The target was rare lipoprotein A from Enterobacterales.

Target sequence: MSAPAAAASGRFVVQVGAVSDQTRAQQYQQRLSQQFSVPGRVIQNGAVWRIQLGPFASKAEASALQQRLQTEAQLQSFIASAQ

Starting nanobody, numbered sequentially along the chain: DVQLQASGGGSVQAGGSLRLSCVASQNVFDSFNDGWYRQVPGSQRERVALIIDDRTDYAGSVEGRFTISRDNAKNSIYLQMNNLKPEDSAVYYCRAFFLGSYWGQGTQVTVSS

Predicted complex (target, then binder):
């Protein structure tokens, strides 16, 4: 019992940034996921690794996290497609 | 042990330009919520301009007048400030996010009418 279906469960992610080092991206993602109690992932895009939280089924859920990131961590973010 | 040094502030008349620089002691300006904030005495520190992934994010009051940029070869970010107004007068702080916020010591910008 091993294959997660996380990609099929949500259409929106909250992207917090990107960094050129995979290990730093994973550390940021893991810390943010722990702090905000949400899943997250790191996806390579060319020379950078994008840090994303989610996925979320609705834009409202993604927007609620976006507001928490701003007020609790002073982090700006974008809502993007999970695809 | 990240250290940030901001510079380039000064006094100018309204309509003038200044370019702020922020140099980091190590490579931390690589698209993760880095940028510039400003503060006047008695007020909260406010966002001015950030680099987030491949996008820039500006406060509405400076959009079209200020431009943030990054030079990773020099571990630096910059803020080009054009058409300055007296309400832009503040201490400007650079910020890097690396498992937490790191702030520069600030550089004063004073715009006289």
């Amino acid at each position: 019992m091993s294959a997660p279906a996380a990609a099929a469960s949500g259409r929106f992610v909250v992207q917090v940034g990107a960094v050129s080092d995979q290990t730093r991206a994973q550390q940021y993602q893991q810390r943010l996921s722990q702090q905000f109690s949400v899943p997250g992932r790191v996806i390579q895009n060319g020379a950078v690794w994008r840090i994303q939280l989610g996925p979320f089924a609705s834009k409202a859920e993604a927007s609620a996290l976006q507001q928490r990131l701003q007020t609790e961590a002073q982090l700006q973010s974008f809502i993007a497609s999970a695809q | 042990d990240v250290q940030l040094q901001a510079s380039g502030g000064g006094s100018v008349q309204a309509g003038g330009s200044l370019r702020l620089s922020c140099v980091a002691s190590q490579n931390v300006f690589d698209s993760f919520n880095d940028g510039w904030y400003r503060q006047v005495p008695g007020s909260q520190r406010e966002r001015v301009a950030l680099i987030i992934d491949d996008r820039t994010d500006y406060a509405g009051s400076v959009e079209g007048r200020f431009t943030i940029s990054r030079d990773n070869a020099k571990n630096s970010i910059y803020l080009q400030m054009n058409n300055l107004k007296p309400e832009d007068s503040a201490v400007y702080y650079c910020r890097a996010f690396f498992l937490g916020s790191y702030w520069g010591q600030g550089t004063q910008v004073t715009v006289s009418s």

All structures and changes in binding described here were computed, not measured.

In the first trial, our model suggested that R55->I greatly hindered recognition of the target. Binder R55, in CDR2, had rested against target F78, whereas the variant could not be placed reliably. Branched isoleucine may have been a poor substitute for arginine's long, flat-ended side chain beside an aromatic ring. The starting design remained the baseline.

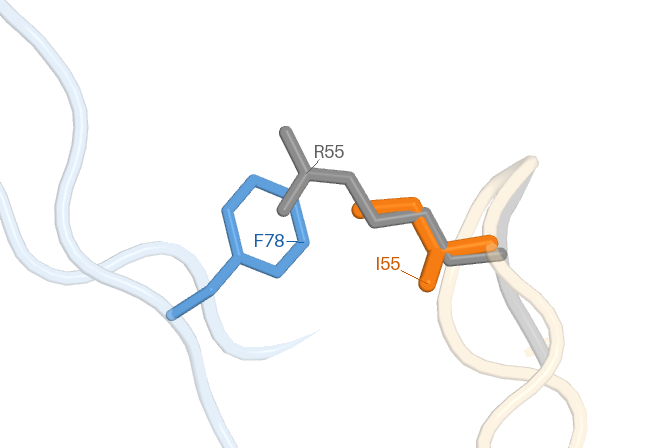
R55->I beside target F78, with the old side chain gray, the new one orange and target residues blue. The close-ups each come from a single predicted structure, whose polar contacts are dashed; the description keeps to bonds found in a majority of the models.

The interaction between the target and the F32->D variant was predicted to suffer. In CDR1, F32 had occupied a largely nonpolar pocket formed by target V16, G17, V19, Y28 and I51. The variant had no dependable pose, but burying a carboxylate there would probably be costly.

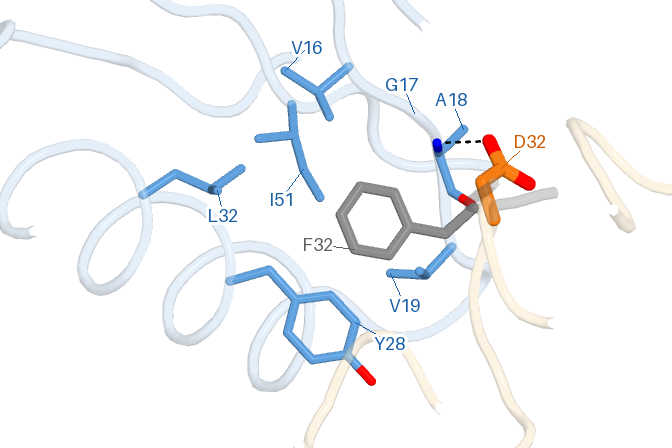
F32->D among target V16, G17, V19, Y28 and I51.

The next edit was D30->G, and the computed outcome was a steep decline in binding. This CDR1 aspartate had touched target V19, hydrogen-bonded to the backbone and side chain of target S20, and formed a salt bridge with target R24. Glycine has no side chain to do this, and the binder's placement became uncertain.

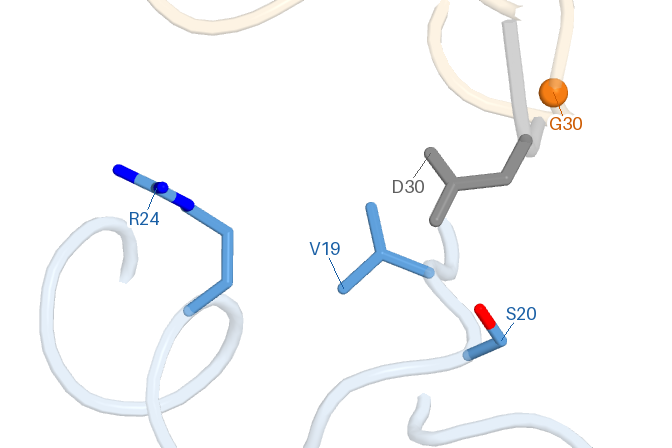
D30->G near target V19, S20 and R24.

Relative to the baseline, D30->V was predicted to be highly detrimental to binding. No reliable complex emerged. Valine supplies bulk without charge or side-chain hydrogen bonds, which suggested that aspartate's polar contacts mattered in this baseline.

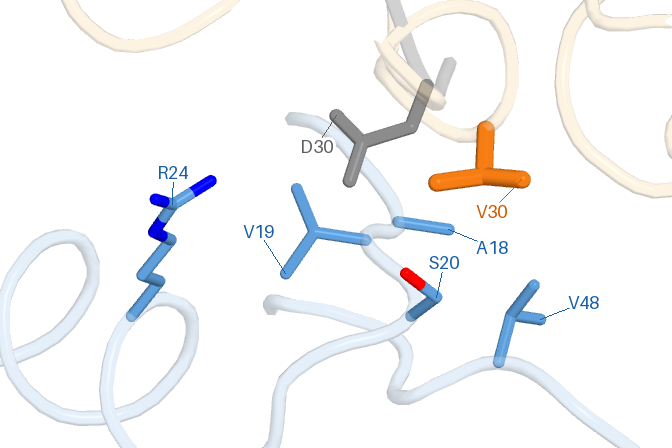
D30->V near target V19, S20 and R24.

Modelling suggested that R55->S hindered recognition, though less severely than isoleucine had. Serine was probably too short to cover target F78 as arginine did, although the variant's pose was too uncertain to show this.

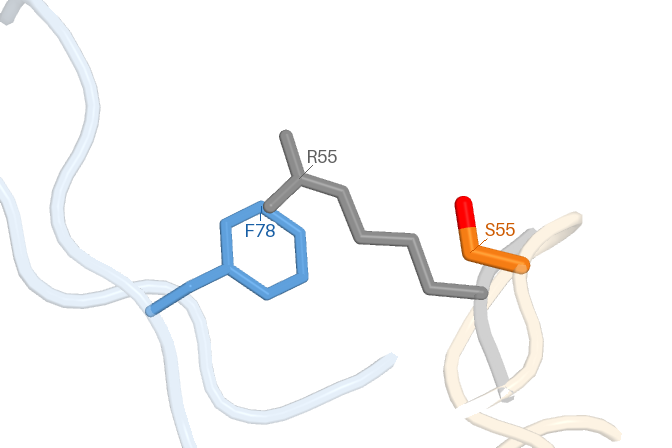
R55->S beside target F78.

With F32->W, the modelled interaction suffered badly, and the binder found no convincing position. Tryptophan is aromatic like phenylalanine, but its double ring may have been too large for the pocket between target V16, V19, Y28 and I51.

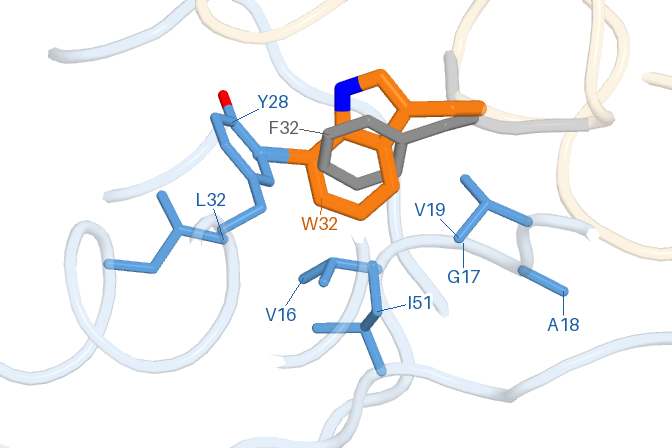
F32->W among target V16, V19, Y28 and I51.

The binder then received N33->E, and predicted binding fell sharply. N33, in CDR1, had hydrogen-bonded to the backbones of target V16 and Q76 and lain against target L75. The variant's geometry was unresolved, but glutamate is longer, charged and without an amide donor, so it probably could not bridge those backbones.

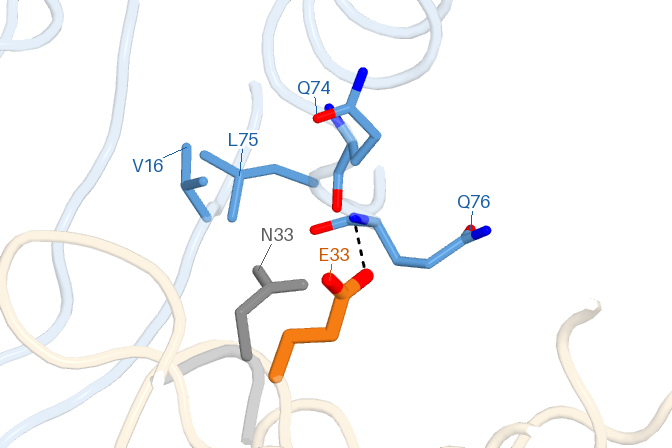
N33->E near target V16, L75 and Q76.

F97->Y was expected to benefit binding. This CDR3 ring lay against target Y28 and L75 both before and after, so the contacts did not explain what the added hydroxyl contributed. The variant became the baseline.

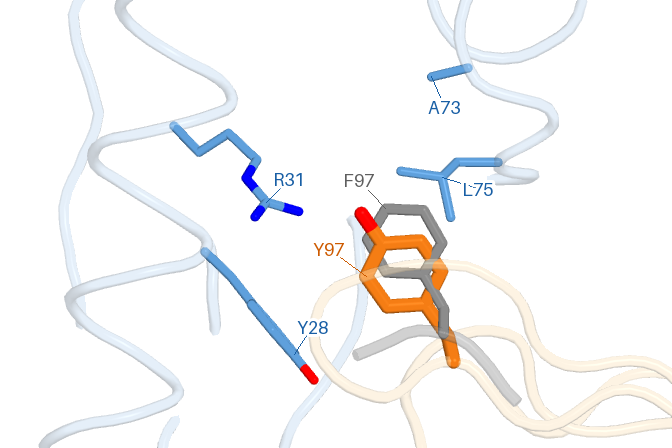
F97->Y beside target Y28 and L75.

Our model indicated that S31->F strongly impaired recognition. This CDR1 position kept its main-chain hydrogen bond with target A18, but neighbouring D30 lost its contacts with target V19 and S20. New contacts from binder I52 to target S77 and binder F98 to target Y28 did not compensate. With F32 filling the pocket, a second ring may have disturbed the loop.

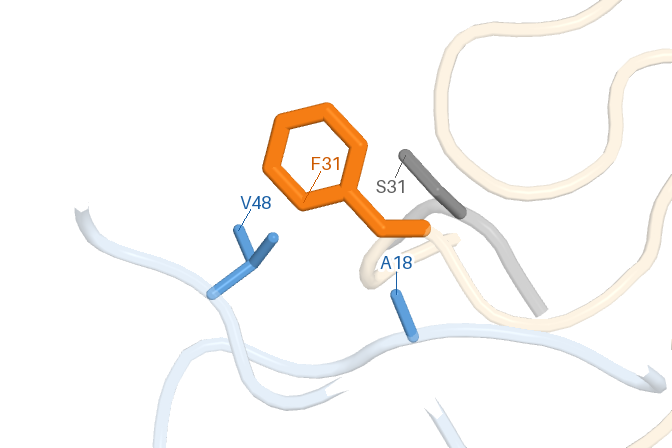
S31->F near target A18 and V48.

For the I52->L + D54->S + F98->H variant, the predicted interaction suffered greatly. In CDR2, L52 kept contact with target Q76 but lost target F78, and S54 gave up the salt bridge to target R50. In CDR3, H98 only grazed target R24, against which phenylalanine had packed. Binder D30 and S31 also lost hydrogen bonds, and no single edit could be blamed.

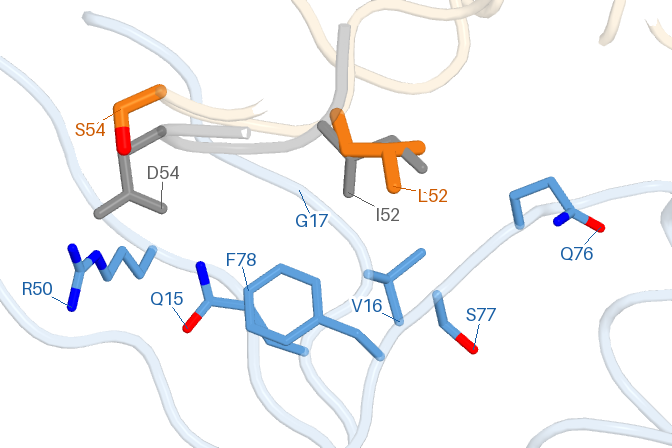
I52->L + D54->S near target R50, Q76 and F78.

The combination F32->L + L50->P + D57->F was introduced, and computed binding declined steeply. L32 stayed in the pocket but no longer reached target V16 or L75. In CDR2, P50 still met target Q76, while F57 lay against target Q76 and F78, where aspartate had made little contact. Binder D30, R47 and D53 lost contacts. Poorer pocket filling or strain from proline could have contributed, but the edits were not separated.

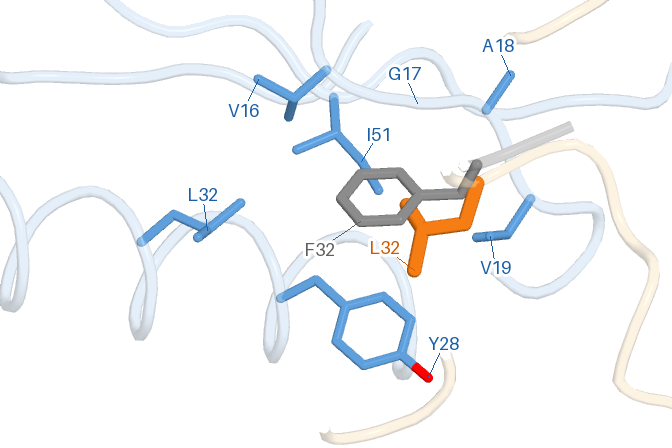
F32->L among target V16, V19, Y28 and I51.

Against the baseline carrying Y97, R55->Y was predicted to be very detrimental to binding. Arginine's packing against target F78 gave way to a complex that could not be modelled with confidence. Tyrosine can in principle pack against such a ring, so the cause remained unclear.

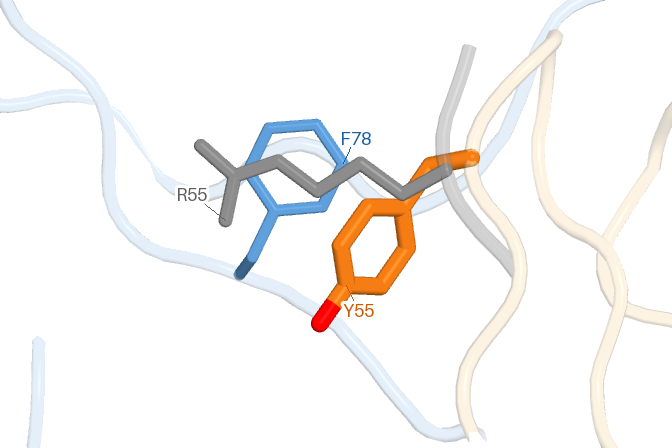
R55->Y beside target F78.

The model suggested that F32->H hindered recognition. Histidine still touched target V16, V19, Y28 and I51 but lost target G17 and L75, and binder D53 also lost contact with G17. A smaller, more polar ring probably suited this pocket less well.

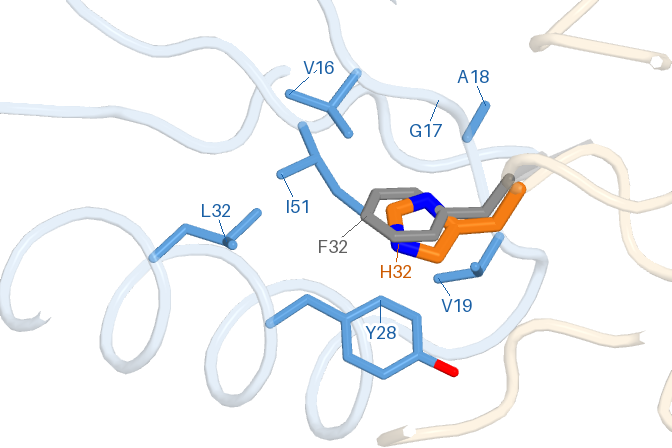
F32->H among target V16, G17, V19, Y28 and I51.

The modelled interaction with the S31->F + F32->L + R95->Q variant was essentially unaffected, although CDR1 rearranged. F31 took over the pocket at target V16, G17, Y28 and I51, L32 moved out to target A18, and D30 let go of target V19 and S20. In CDR3, Q95 lost arginine's hydrogen bond to the backbone of target Q74. Gains and losses may have cancelled, and the baseline was kept.

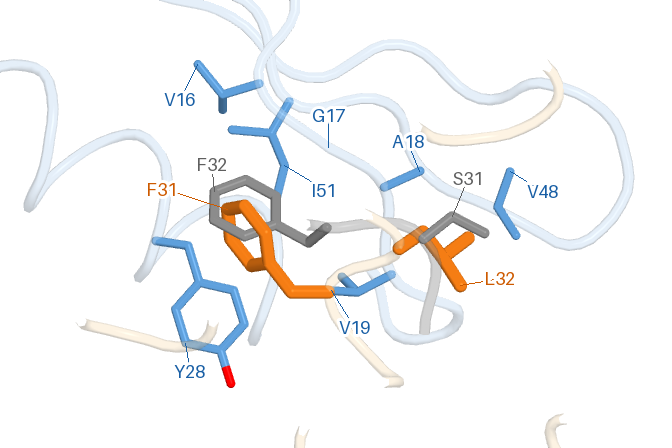
S31->F + F32->L among target V16, A18, Y28 and I51.

The edits S31->F + F32->R + L99->W were made together, and predicted binding improved. F31 again filled the pocket and kept the main-chain hydrogen bond with target A18, while R32 lay along target A18 and V48. In CDR3, W99 packed against target Y28 and R31, whereas leucine had contacted target R24 and Y28. Binder D30 lost its bond to the backbone of target S20. This trial alone could not apportion the credit, and all three edits entered the baseline.

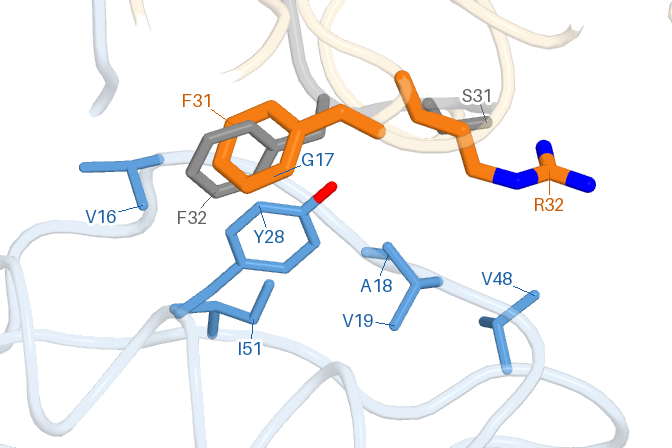
S31->F + F32->R among target V16, A18, Y28, V48 and I51.

Relative to this baseline, R32->L was expected to be strongly detrimental to binding. Leucine retained contact with target A18 but not target V48, and a gained contact between binder Y97 and target Y28 did not offset the loss. Arginine's longer reach therefore appeared valuable once F31 held the pocket.

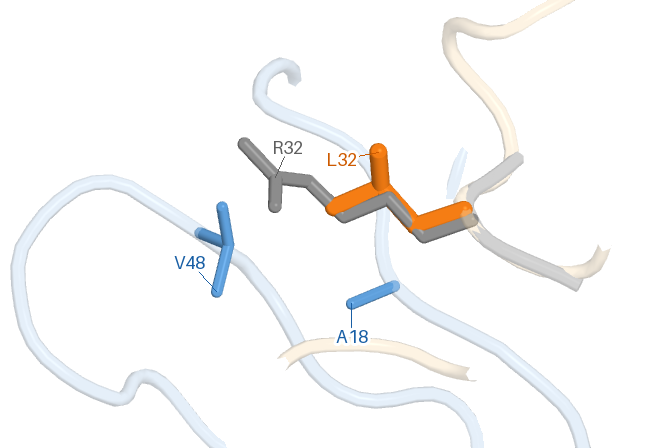
R32->L near target A18 and V48.

Our model suggested that S101->N enhanced recognition. Serine in CDR3 had only brushed target A73 and Q74, whereas asparagine hydrogen-bonded to the backbone of both. Its longer side chain probably spanned a gap that serine could not. The edit was carried forward.

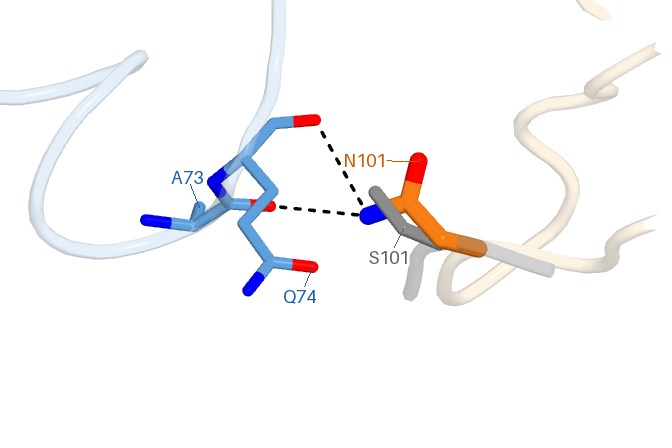
S101->N beside target A73 and Q74.

When R55->Y was tried on the updated baseline, the predicted interaction benefited. Tyrosine packed against target F78, as arginine had. Binder R47 gained a hydrogen bond to target Q76, binder D53 switched its hydrogen bond from target Q15 to N45, and binder W99 reached target L32. Meanwhile, binder I52 lost target Q76, and binder N101 lost its bond to target A73. The same edit had been very unfavorable earlier, so its value apparently depended on the intervening CDR1 and CDR3 edits. Y55 joined the baseline.

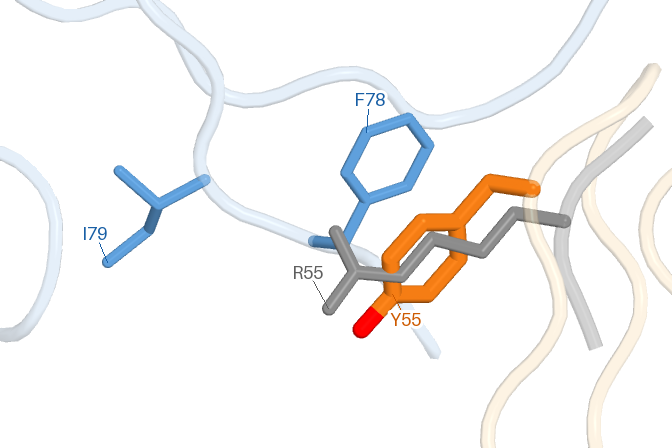
R55->Y beside target F78 and I79.

The reversion W99->L was then made, with little change in computed binding. Leucine kept contact with target Y28 but lost target R31 and L32, while binder F98 gained contact with Y28. Tryptophan's wider coverage of this helix thus seemed dispensable, although the baseline retained W99.

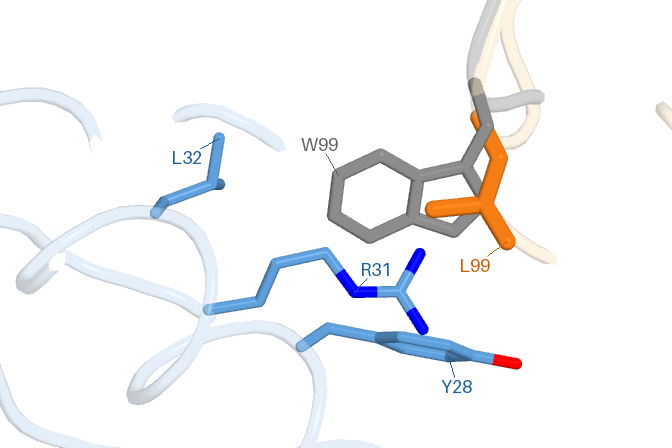
W99->L near target Y28, R31 and L32.

The best design overall carried S31->F + F32->R + R55->Y + F97->Y + L99->W + S101->N. Its interface was modelled with confidence, and it was predicted to bind far better than the starting nanobody.

Final sequence: DVQLQASGGGSVQAGGSLRLSCVASQNVFDFRNDGWYRQVPGSQRERVALIIDDYTDYAGSVEGRFTISRDNAKNSIYLQMNNLKPEDSAVYYCRAYFWGNYWGQGTQVTVSS

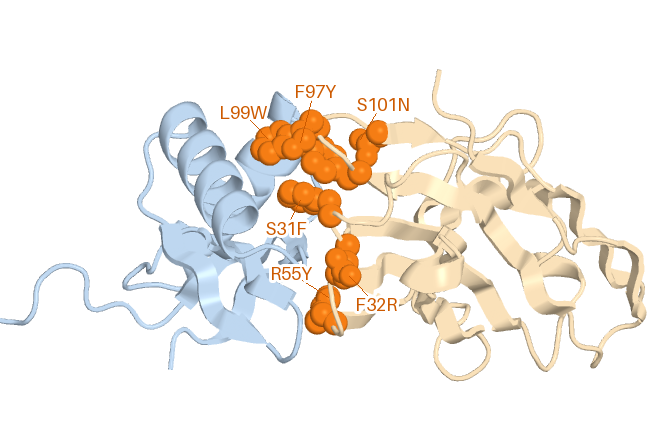
The final complex, with the target pale blue, the binder pale orange and side chains that differ from the start as orange spheres.

Taken together, the predictions favored a CDR1 phenylalanine in the pocket lined by target V16, G17, Y28 and I51. Either binder position 31 or 32 could supply it, and the best arrangement paired F31 with an R32 reaching target A18 and V48. They also favored amides at binder 33 and 101 for bonding to the target backbone, and tyrosine at 97 against target L75. In CDR2, the best design kept D53 and D54 paired with target R50, and set I52 and Y55 against target F78, though Y55 helped only in the later background. Binder position 99 accepted either leucine or tryptophan against target Y28.

The predictions argued against a charged, polar or oversized residue in the pocket, phenylalanine at both 31 and 32, glutamate at 33, and isoleucine or serine at 55. They also disfavored replacing binder D30 with glycine or valine while F32 held the pocket.